The surface this nanobody covers is a small patch of beta strands and neighbouring loops on an EndoU nuclease domain-containing protein from Paenibacillus yonginensis. It combines alanine, valine and leucine side chains with a glutamate and several lysines.

The target sequence is: MEAKILEGQRKAPKNELIGGHSPSINNANDNFAVEVLSTNADGTKNVVFTKQFPDGNISKLKKSTLFPDSWSDDQILKSITDVGNTPAISTRLRDGATWHRATINGVEIDVIKVGDDVTSGYPTGTINASRPSGF

The starting nanobody is: QVQLQESGGGSVQAGGSLRLSCVASGSGIITYLMDWYRQAPGKQRELVAGITRGGIISYGDFVKGRFTISRDNAKNTVYLQMDSLKPEDTAVYYCAADVRTRSGRIDEYWGHGTQVTVSS

This is the structural model for those sequences.
Amino acid sequence: MEAKILEGQRKAPKNELIGGHSPSINNANDNFAVEVLSTNADGTKNVVFTKQFPDGNISKLKKSTLFPDSWSDDQILKSITDVGNTPAISTRLRDGATWHRATINGVEIDVIKVGDDVTSGYPTGTINASRPSGF
Amino acid sequence: QVQLQESGGGSVQAGGSLRLSCVASGSGIITYLMDWYRQAPGKQRELVAGITRGGIISYGDFVKGRFTISRDNAKNTVYLQMDSLKPEDTAVYYCAADVRTRSGRIDEYWGHGTQVTVSS
Repeated sequence: MEAKILEGQRKAPKNELIGGHSPSINNANDNFAVEVLSTNADGTKNVVFTKQFPDGNISKLKKSTLFPDSWSDDQILKSITDVGNTPAISTRLRDGATWHRATINGVEIDVIKVGDDVTSGYPTGTINASRPSGF
Repeated sequence: QVQLQESGGGSVQAGGSLRLSCVASGSGIITYLMDWYRQAPGKQRELVAGITRGGIISYGDFVKGRFTISRDNAKNTVYLQMDSLKPEDTAVYYCAADVRTRSGRIDEYWGHGTQVTVSS
């Protein structure tokens, strides 16, 4: 789960990615090719990137919003945990997943949980962003 | 105000080639990610290829080297060279693009599609 949120996870057997929100996703990292589309007022960045997998395959292009460059991976994971501990805003009927949202250090963060397990955590890129799909 | 227009579709025999083009038009626009999708009757729309303004490229698994995406940033145009066409490539091909307008916002726009028909 941490690697999914931070660097993205391959959706085997396909080369699609899920997640990937750490500022460690940048062109100095040999596993990534990244293009920055814009920088948001909260310091988050909208990007399009590919990831190279250990087998040499290259992921499909993934749009993502990255946490600000100043945020460490530990800060990201702690913030996601803290947001996931707030009361759920909504519950998805299909699987009972819960949606949580809070702003930490000026960054609005969405967290999706199934039971006690965080399955997704990402910055929204703006305050009062639209509801995630299914919620 | 922003419009995407595909062209270059048509009918060809299996083994043939087609070159699709898509032009984004609008006053003062900048195009970023540009994609080709396709949709055959009764099937879900699927990504064919994508290219960023800086030239980062990806292809759908079914392409297997048969198609080549490229772009001309000065013309806000994306191309899809399709070689070694098969009947299963028959679909409507759609262009999609992330476009920045004078407002400074980047929004996603879609073209109306162009039919590609590959006969055996």

Nothing here is measured: structures and effects on binding alike are computed predictions. Numbering is sequential along each chain, with no antibody scheme applied.

At the start, the binder's CDR2 hydrogen bonds to target Glu35 through Thr52 and the backbones of Arg53 and Gly54. Binder Ile56 and Ser58 cover target Ala33, Val34, Lys60 and Leu61 between them. In CDR1, Tyr32 lies against target Leu37 and Leu33 against target Lys63, which also forms a salt bridge with Asp98 of CDR3. All replacements are in the binder.

Round 1 changes arginine 53 to lysine, isoleucine 56 to phenylalanine and isoleucine 106 to valine. Arg53 bonds to target Glu35, Ile56 rests on target Ala33, Val34 and Leu61, and Ile106 in CDR3 grazes target Leu37. The modelled interface deteriorates. The variant cannot be placed reliably, so crowding by the larger ring at 56 is only a guess.

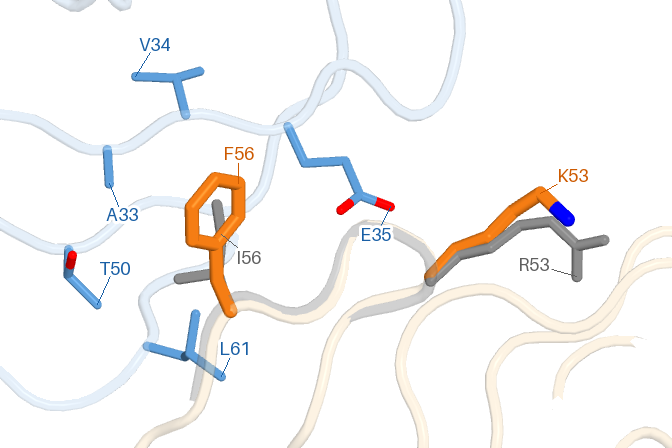
Isoleucine 56 to phenylalanine and arginine 53 to lysine are laid onto the earlier pose, with old side chains gray, new ones orange and target Ala33, Val34, Glu35 and Leu61 blue. These views use one predicted model apiece and draw its polar contacts as dashes; a bond that most other predictions lack is treated as absent in the text.

Round 2 takes tyrosine 59 to phenylalanine in CDR2 and isoleucine 106 to threonine, at positions that just brush target Lys60 and Leu37, respectively. The predicted effect is negative. No dependable binding geometry emerges, and such faint original contacts do not explain the loss.

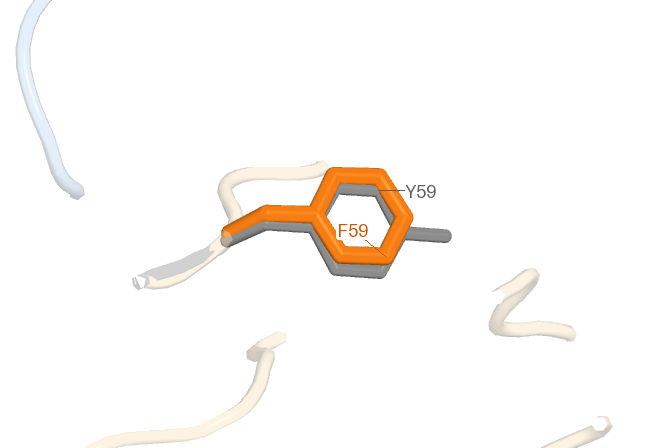
Tyrosine 59 to phenylalanine is shown with no target residue near enough to draw.

In round 3 the replacements are leucine 33 to isoleucine, threonine 52 to isoleucine and arginine 53 to threonine. Leu33 meets target Lys63, Thr52 and Arg53 bond to target Glu35, and Thr52 also lies against target Val48 and Leu61. The variant is far inferior by the score. Its placement is uncertain, but isoleucine has no hydroxyl to offer the glutamate, which may be part of the cost.

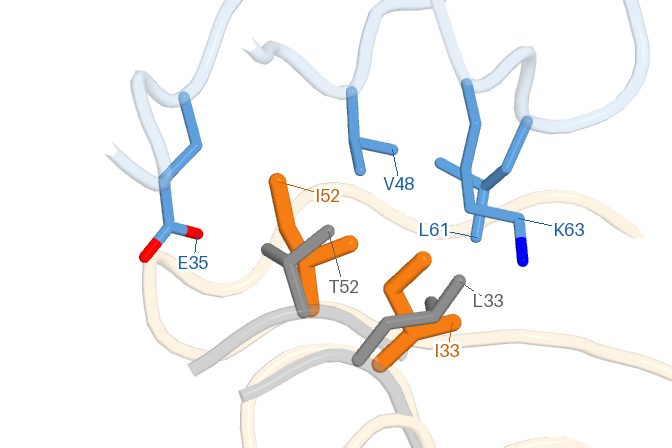
Threonine 52 to isoleucine and leucine 33 to isoleucine appear with target Glu35, Val48, Leu61 and Lys63.

Round 4 combines serine 58 to aspartate, isoleucine 106 to leucine and glutamate 108 to aspartate. Ser58 sits against target Lys60 and Leu61 and hydrogen bonds to the latter's backbone, while the two CDR3 residues skim target Leu37 and Lys63. The modelled interface deteriorates sharply, leaving no trustworthy pose. A carboxylate may be awkward so near the target backbone, though its effect is not isolated.

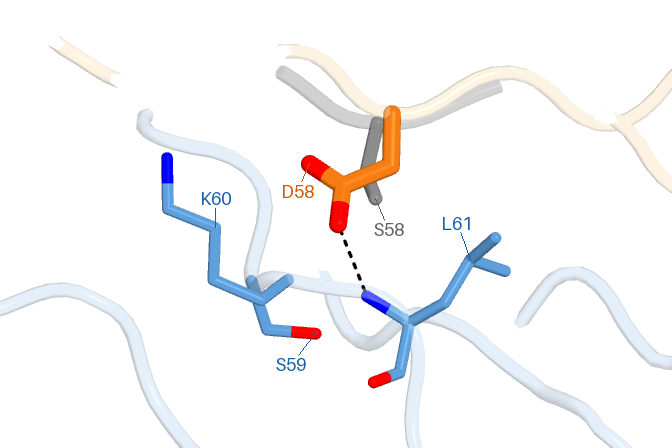
Serine 58 to aspartate is drawn beside target Ser59, Lys60 and Leu61.

Round 5 changes serine 58 to phenylalanine, against that same target loop, and threonine 101 to tyrosine, at a CDR3 position with no lasting contact. The predicted effect is strongly negative. The new contacts are unresolved, but a bulky ring without a hydroxyl plausibly fits poorly where serine bonds to the backbone.

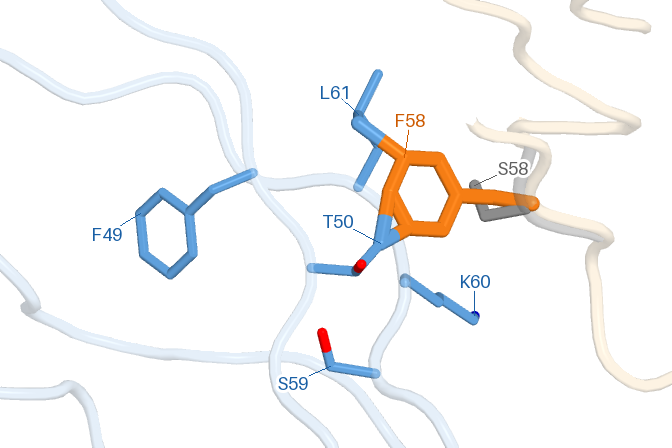
Serine 58 to phenylalanine is seen among target Phe49, Thr50, Ser59, Lys60 and Leu61.

Round 6 brings tyrosine 32 to tryptophan, leucine 33 to glutamate and threonine 52 to valine. The old residues touch target Leu37, Lys63 and the patch around Glu35, respectively. By the score the result is far inferior, and it has no well-defined position on the target. Valine keeps threonine's shape without its hydroxyl, which again hints that the bond to Glu35 matters, although either CDR1 replacement could contribute.

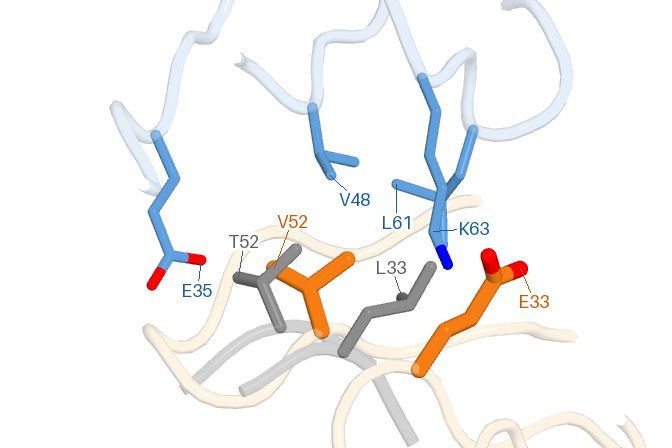
Threonine 52 to valine and leucine 33 to glutamate are shown with target Glu35, Val48, Leu61 and Lys63.

Round 7 alters two CDR2 residues, isoleucine 57 to threonine and tyrosine 59 to arginine, which have only glancing contact with target Leu61 and Lys60. The modelled interface deteriorates. With no reliable pose the cause stays open; these residues might help shape the loop.

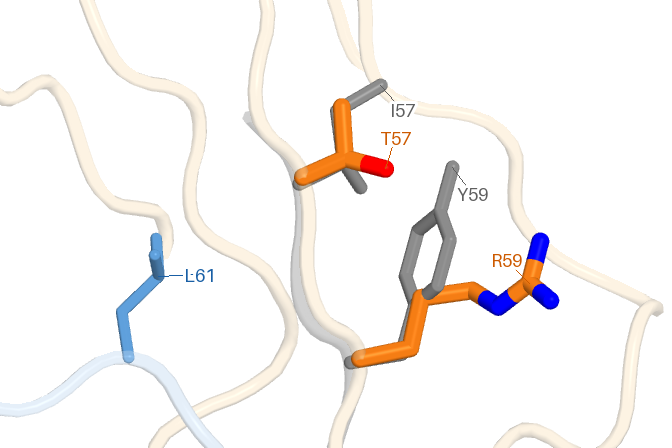
Isoleucine 57 to threonine and tyrosine 59 to arginine appear near target Leu61.

Round 8 takes leucine 33 to tryptophan and tyrosine 59 to tryptophan, the first resting on target Lys63 and the second just reaching target Lys60. The predicted effect is negative, so the starting design is still the running best. The variant's orientation is unclear, and excess bulk is only one possible reason.

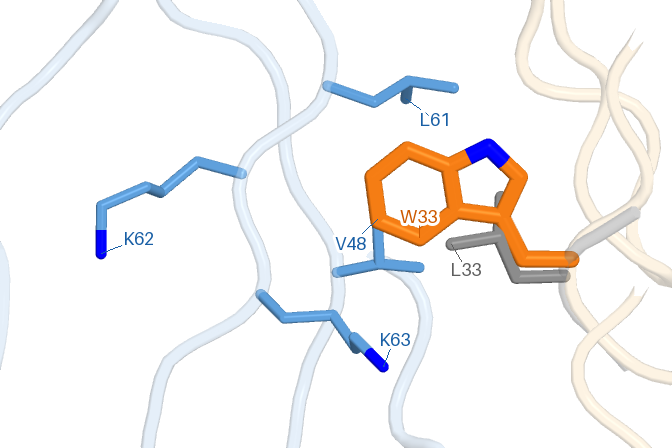
Leucine 33 to tryptophan is drawn with target Val48, Leu61, Lys62 and Lys63.

Round 9 changes tyrosine 32 to lysine and arginine 100 to leucine. Tyr32 leans on target Leu37, which Arg100 in CDR3 only grazes. The modelled interface improves, and both replacements enter the running best. Lys32 keeps the contact with Leu37, presumably through its hydrocarbon stem, while Leu100 makes no steady contact. Elsewhere, framework Asp61 gains a salt bridge to target Lys60, binder Ile106 settles onto Leu37, and binder Thr52 loses touch with target Val48. The gain may come from a small resettling of the nanobody, for which neither replacement can take sole credit.

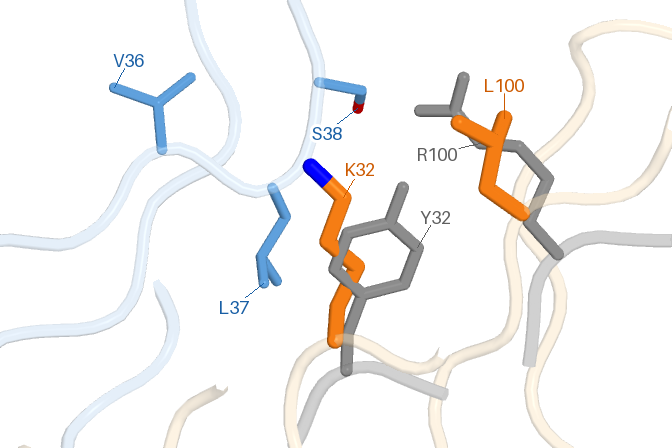
Tyrosine 32 to lysine and arginine 100 to leucine are shown by target Val36, Leu37 and Ser38.

Round 10 tries arginine 53 to tyrosine, serine 58 to arginine and aspartate 98 to threonine. The old residues supply hydrogen bonds to target Glu35 and Leu61 and the salt bridge to target Lys63. The predicted effect is strongly negative, and no convincing complex forms in the model. Losing the charge pair and enlarging position 58 are both plausible causes.

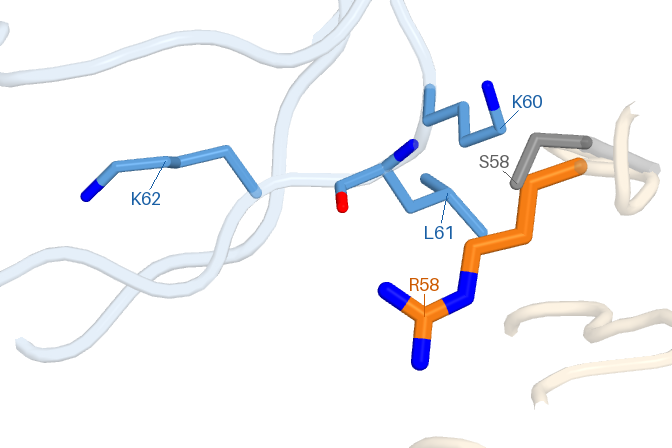
Serine 58 to arginine is laid onto the earlier pose beside target Lys60, Leu61 and Lys62.

Round 11 changes isoleucine 106 to leucine and glutamate 108 to leucine. In the running best, Ile106 lies against target Leu37 and Ser38, and Glu108 now forms a salt bridge with target Lys63. The variant is superior by the score, and both replacements are carried forward. Leu106 keeps the same partners, whereas Leu108 gives up the salt bridge and hardly reaches the lysine. The contacts do not explain the gain, though a second acid may be dispensable when binder Asp98 is available to Lys63.

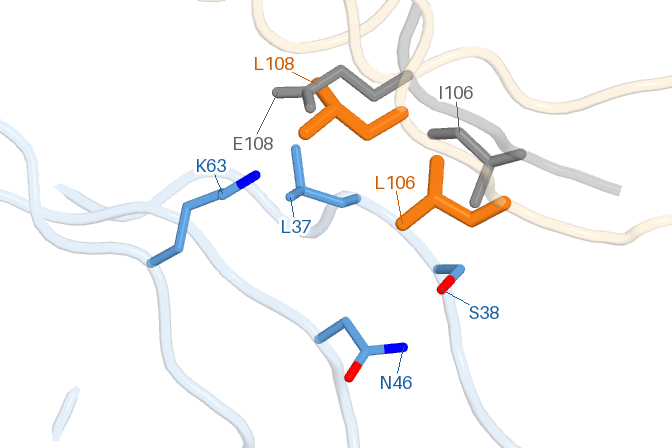
Isoleucine 106 to leucine and glutamate 108 to leucine appear with target Leu37, Ser38, Asn46 and Lys63.

Round 12 takes leucine 33 to phenylalanine and glycine 54 to leucine. Leu33 touches target Lys63, and the Gly54 backbone bonds to target Glu35. The modelled interface deteriorates. Yet Phe33 reaches target Leu37, Val48 and Leu61 as well as Lys63, and Leu54 keeps the backbone bond while leaning on Glu35. Binder Tyr59 gains a backbone hydrogen bond to target Lys60 and binder Leu106 meets target Asn46, while binder Ile56 leaves target Ala33. The broader contact may come at the price of strain, particularly where glycine is lost from a loop.

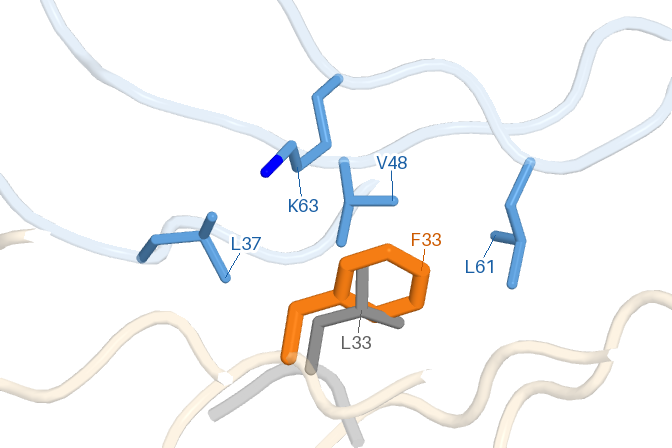
Leucine 33 to phenylalanine is seen among target Leu37, Val48, Leu61 and Lys63.

Round 13 pairs lysine 32 to alanine with isoleucine 57 to glutamine. Lys32 rests on target Leu37, and Ile57 skims target Leu61. By the score this is far inferior to the running best. Both new residues keep those contacts, so nothing visible accounts for so large a fall. Length or charge at 32, or a hydrophobic side chain at 57, may matter.

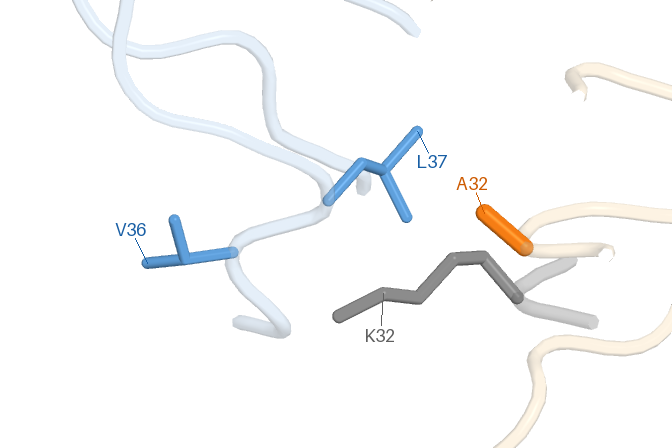
Lysine 32 to alanine is drawn next to target Val36 and Leu37.

Round 14 changes threonine 31 to proline, isoleucine 56 to leucine and threonine 101 to phenylalanine. Ile56 currently touches target Ala33 and Leu61, while neither Thr31 in CDR1 nor Thr101 has a stable partner. The predicted effect is positive, and all three join the running best. Leu56 lies on target Ala33 and Val34, and binder Lys32 gains a hydrogen bond to the backbone of target Val36. Pro31 and Phe101 make no lasting contact. Proline may steady CDR1 and position the adjacent lysine, but the contributions cannot be separated.

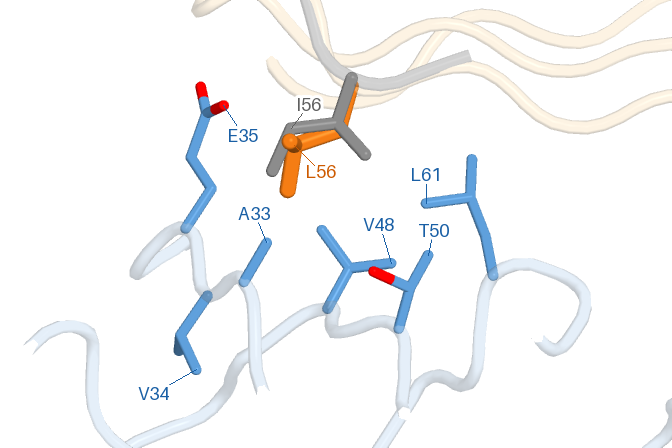
Isoleucine 56 to leucine is shown with target Ala33, Val34, Glu35, Val48 and Leu61.

Round 15 takes leucine 56 to isoleucine and serine 58 to aspartate. Leu56 covers target Ala33 and Val34, and Ser58 holds the target loop at Lys60 and Leu61. The modelled interface deteriorates. Both new residues keep their contacts, including the bond to the Leu61 backbone, and binder Tyr59 gains a backbone hydrogen bond to Lys60. However, binder Leu33 loses target Lys63, and binder Thr52 loses target Val48 and Leu61. This suggests that the pair fits locally but loosens the middle of the interface.

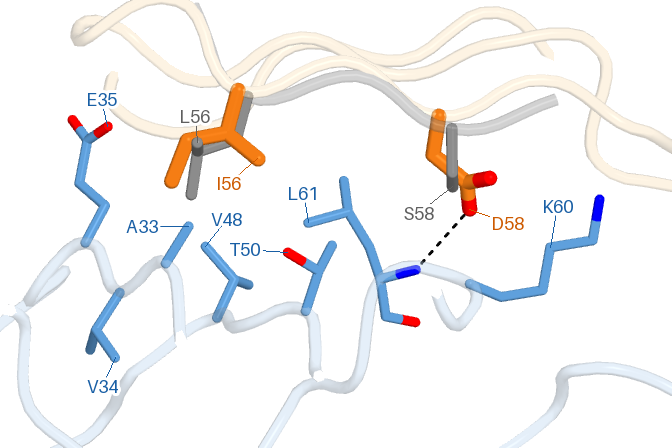
Leucine 56 to isoleucine and serine 58 to aspartate appear with target Ala33, Val34, Val48, Lys60 and Leu61.

The overall best is the design from round 14, far superior to the start by the score and with a confidently predicted interface. It carries threonine 31 to proline, tyrosine 32 to lysine, isoleucine 56 to leucine, arginine 100 to leucine, threonine 101 to phenylalanine, isoleucine 106 to leucine and glutamate 108 to leucine.

Its sequence is: QVQLQESGGGSVQAGGSLRLSCVASGSGIIPKLMDWYRQAPGKQRELVAGITRGGLISYGDFVKGRFTISRDNAKNTVYLQMDSLKPEDTAVYYCAADVLFRSGRLDLYWGHGTQVTVSS

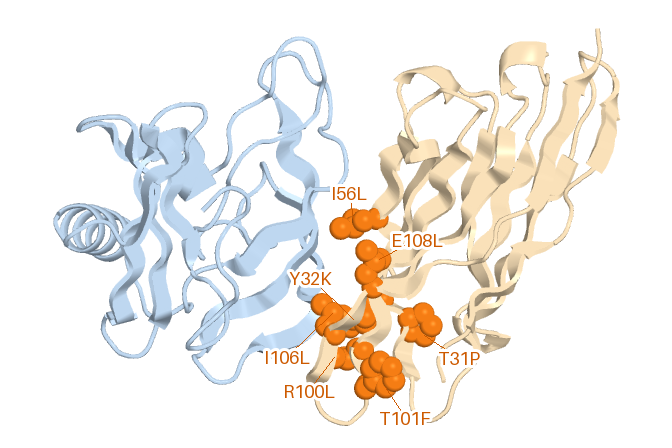
The whole final complex shows the target in pale blue and the binder in pale orange, with side chains that differ from the start as orange spheres.

Against this target, the predictions favor a CDR2 with small residues at its hydrogen-bonding positions. Thr52 and the backbones of Arg53 and Gly54 hold target Glu35, and Ser58 bonds to the backbone of target Leu61. Around them, the favored design puts leucines at binder position 33 against target Lys63, at 56 against target Ala33 and Val34, and at 106 against target Leu37 and Ser38. Binder Lys32 offers both a long stem for target Leu37 and a hydrogen bond to target Val36. One acid for each of two target lysines appears sufficient, with binder Asp61 facing Lys60 and Asp98 facing Lys63.

The predictions disfavor variants that remove the hydroxyl at binder position 52, put bulk or charge at 58, replace Leu33, or disturb the lightly contacting Ile57 and Tyr59. Each of these lessons comes from combined replacements and remains an inference. Together they favor preserving the CDR2 hydrogen bonds and adjusting the edges of the interface over adding large side chains at its centre.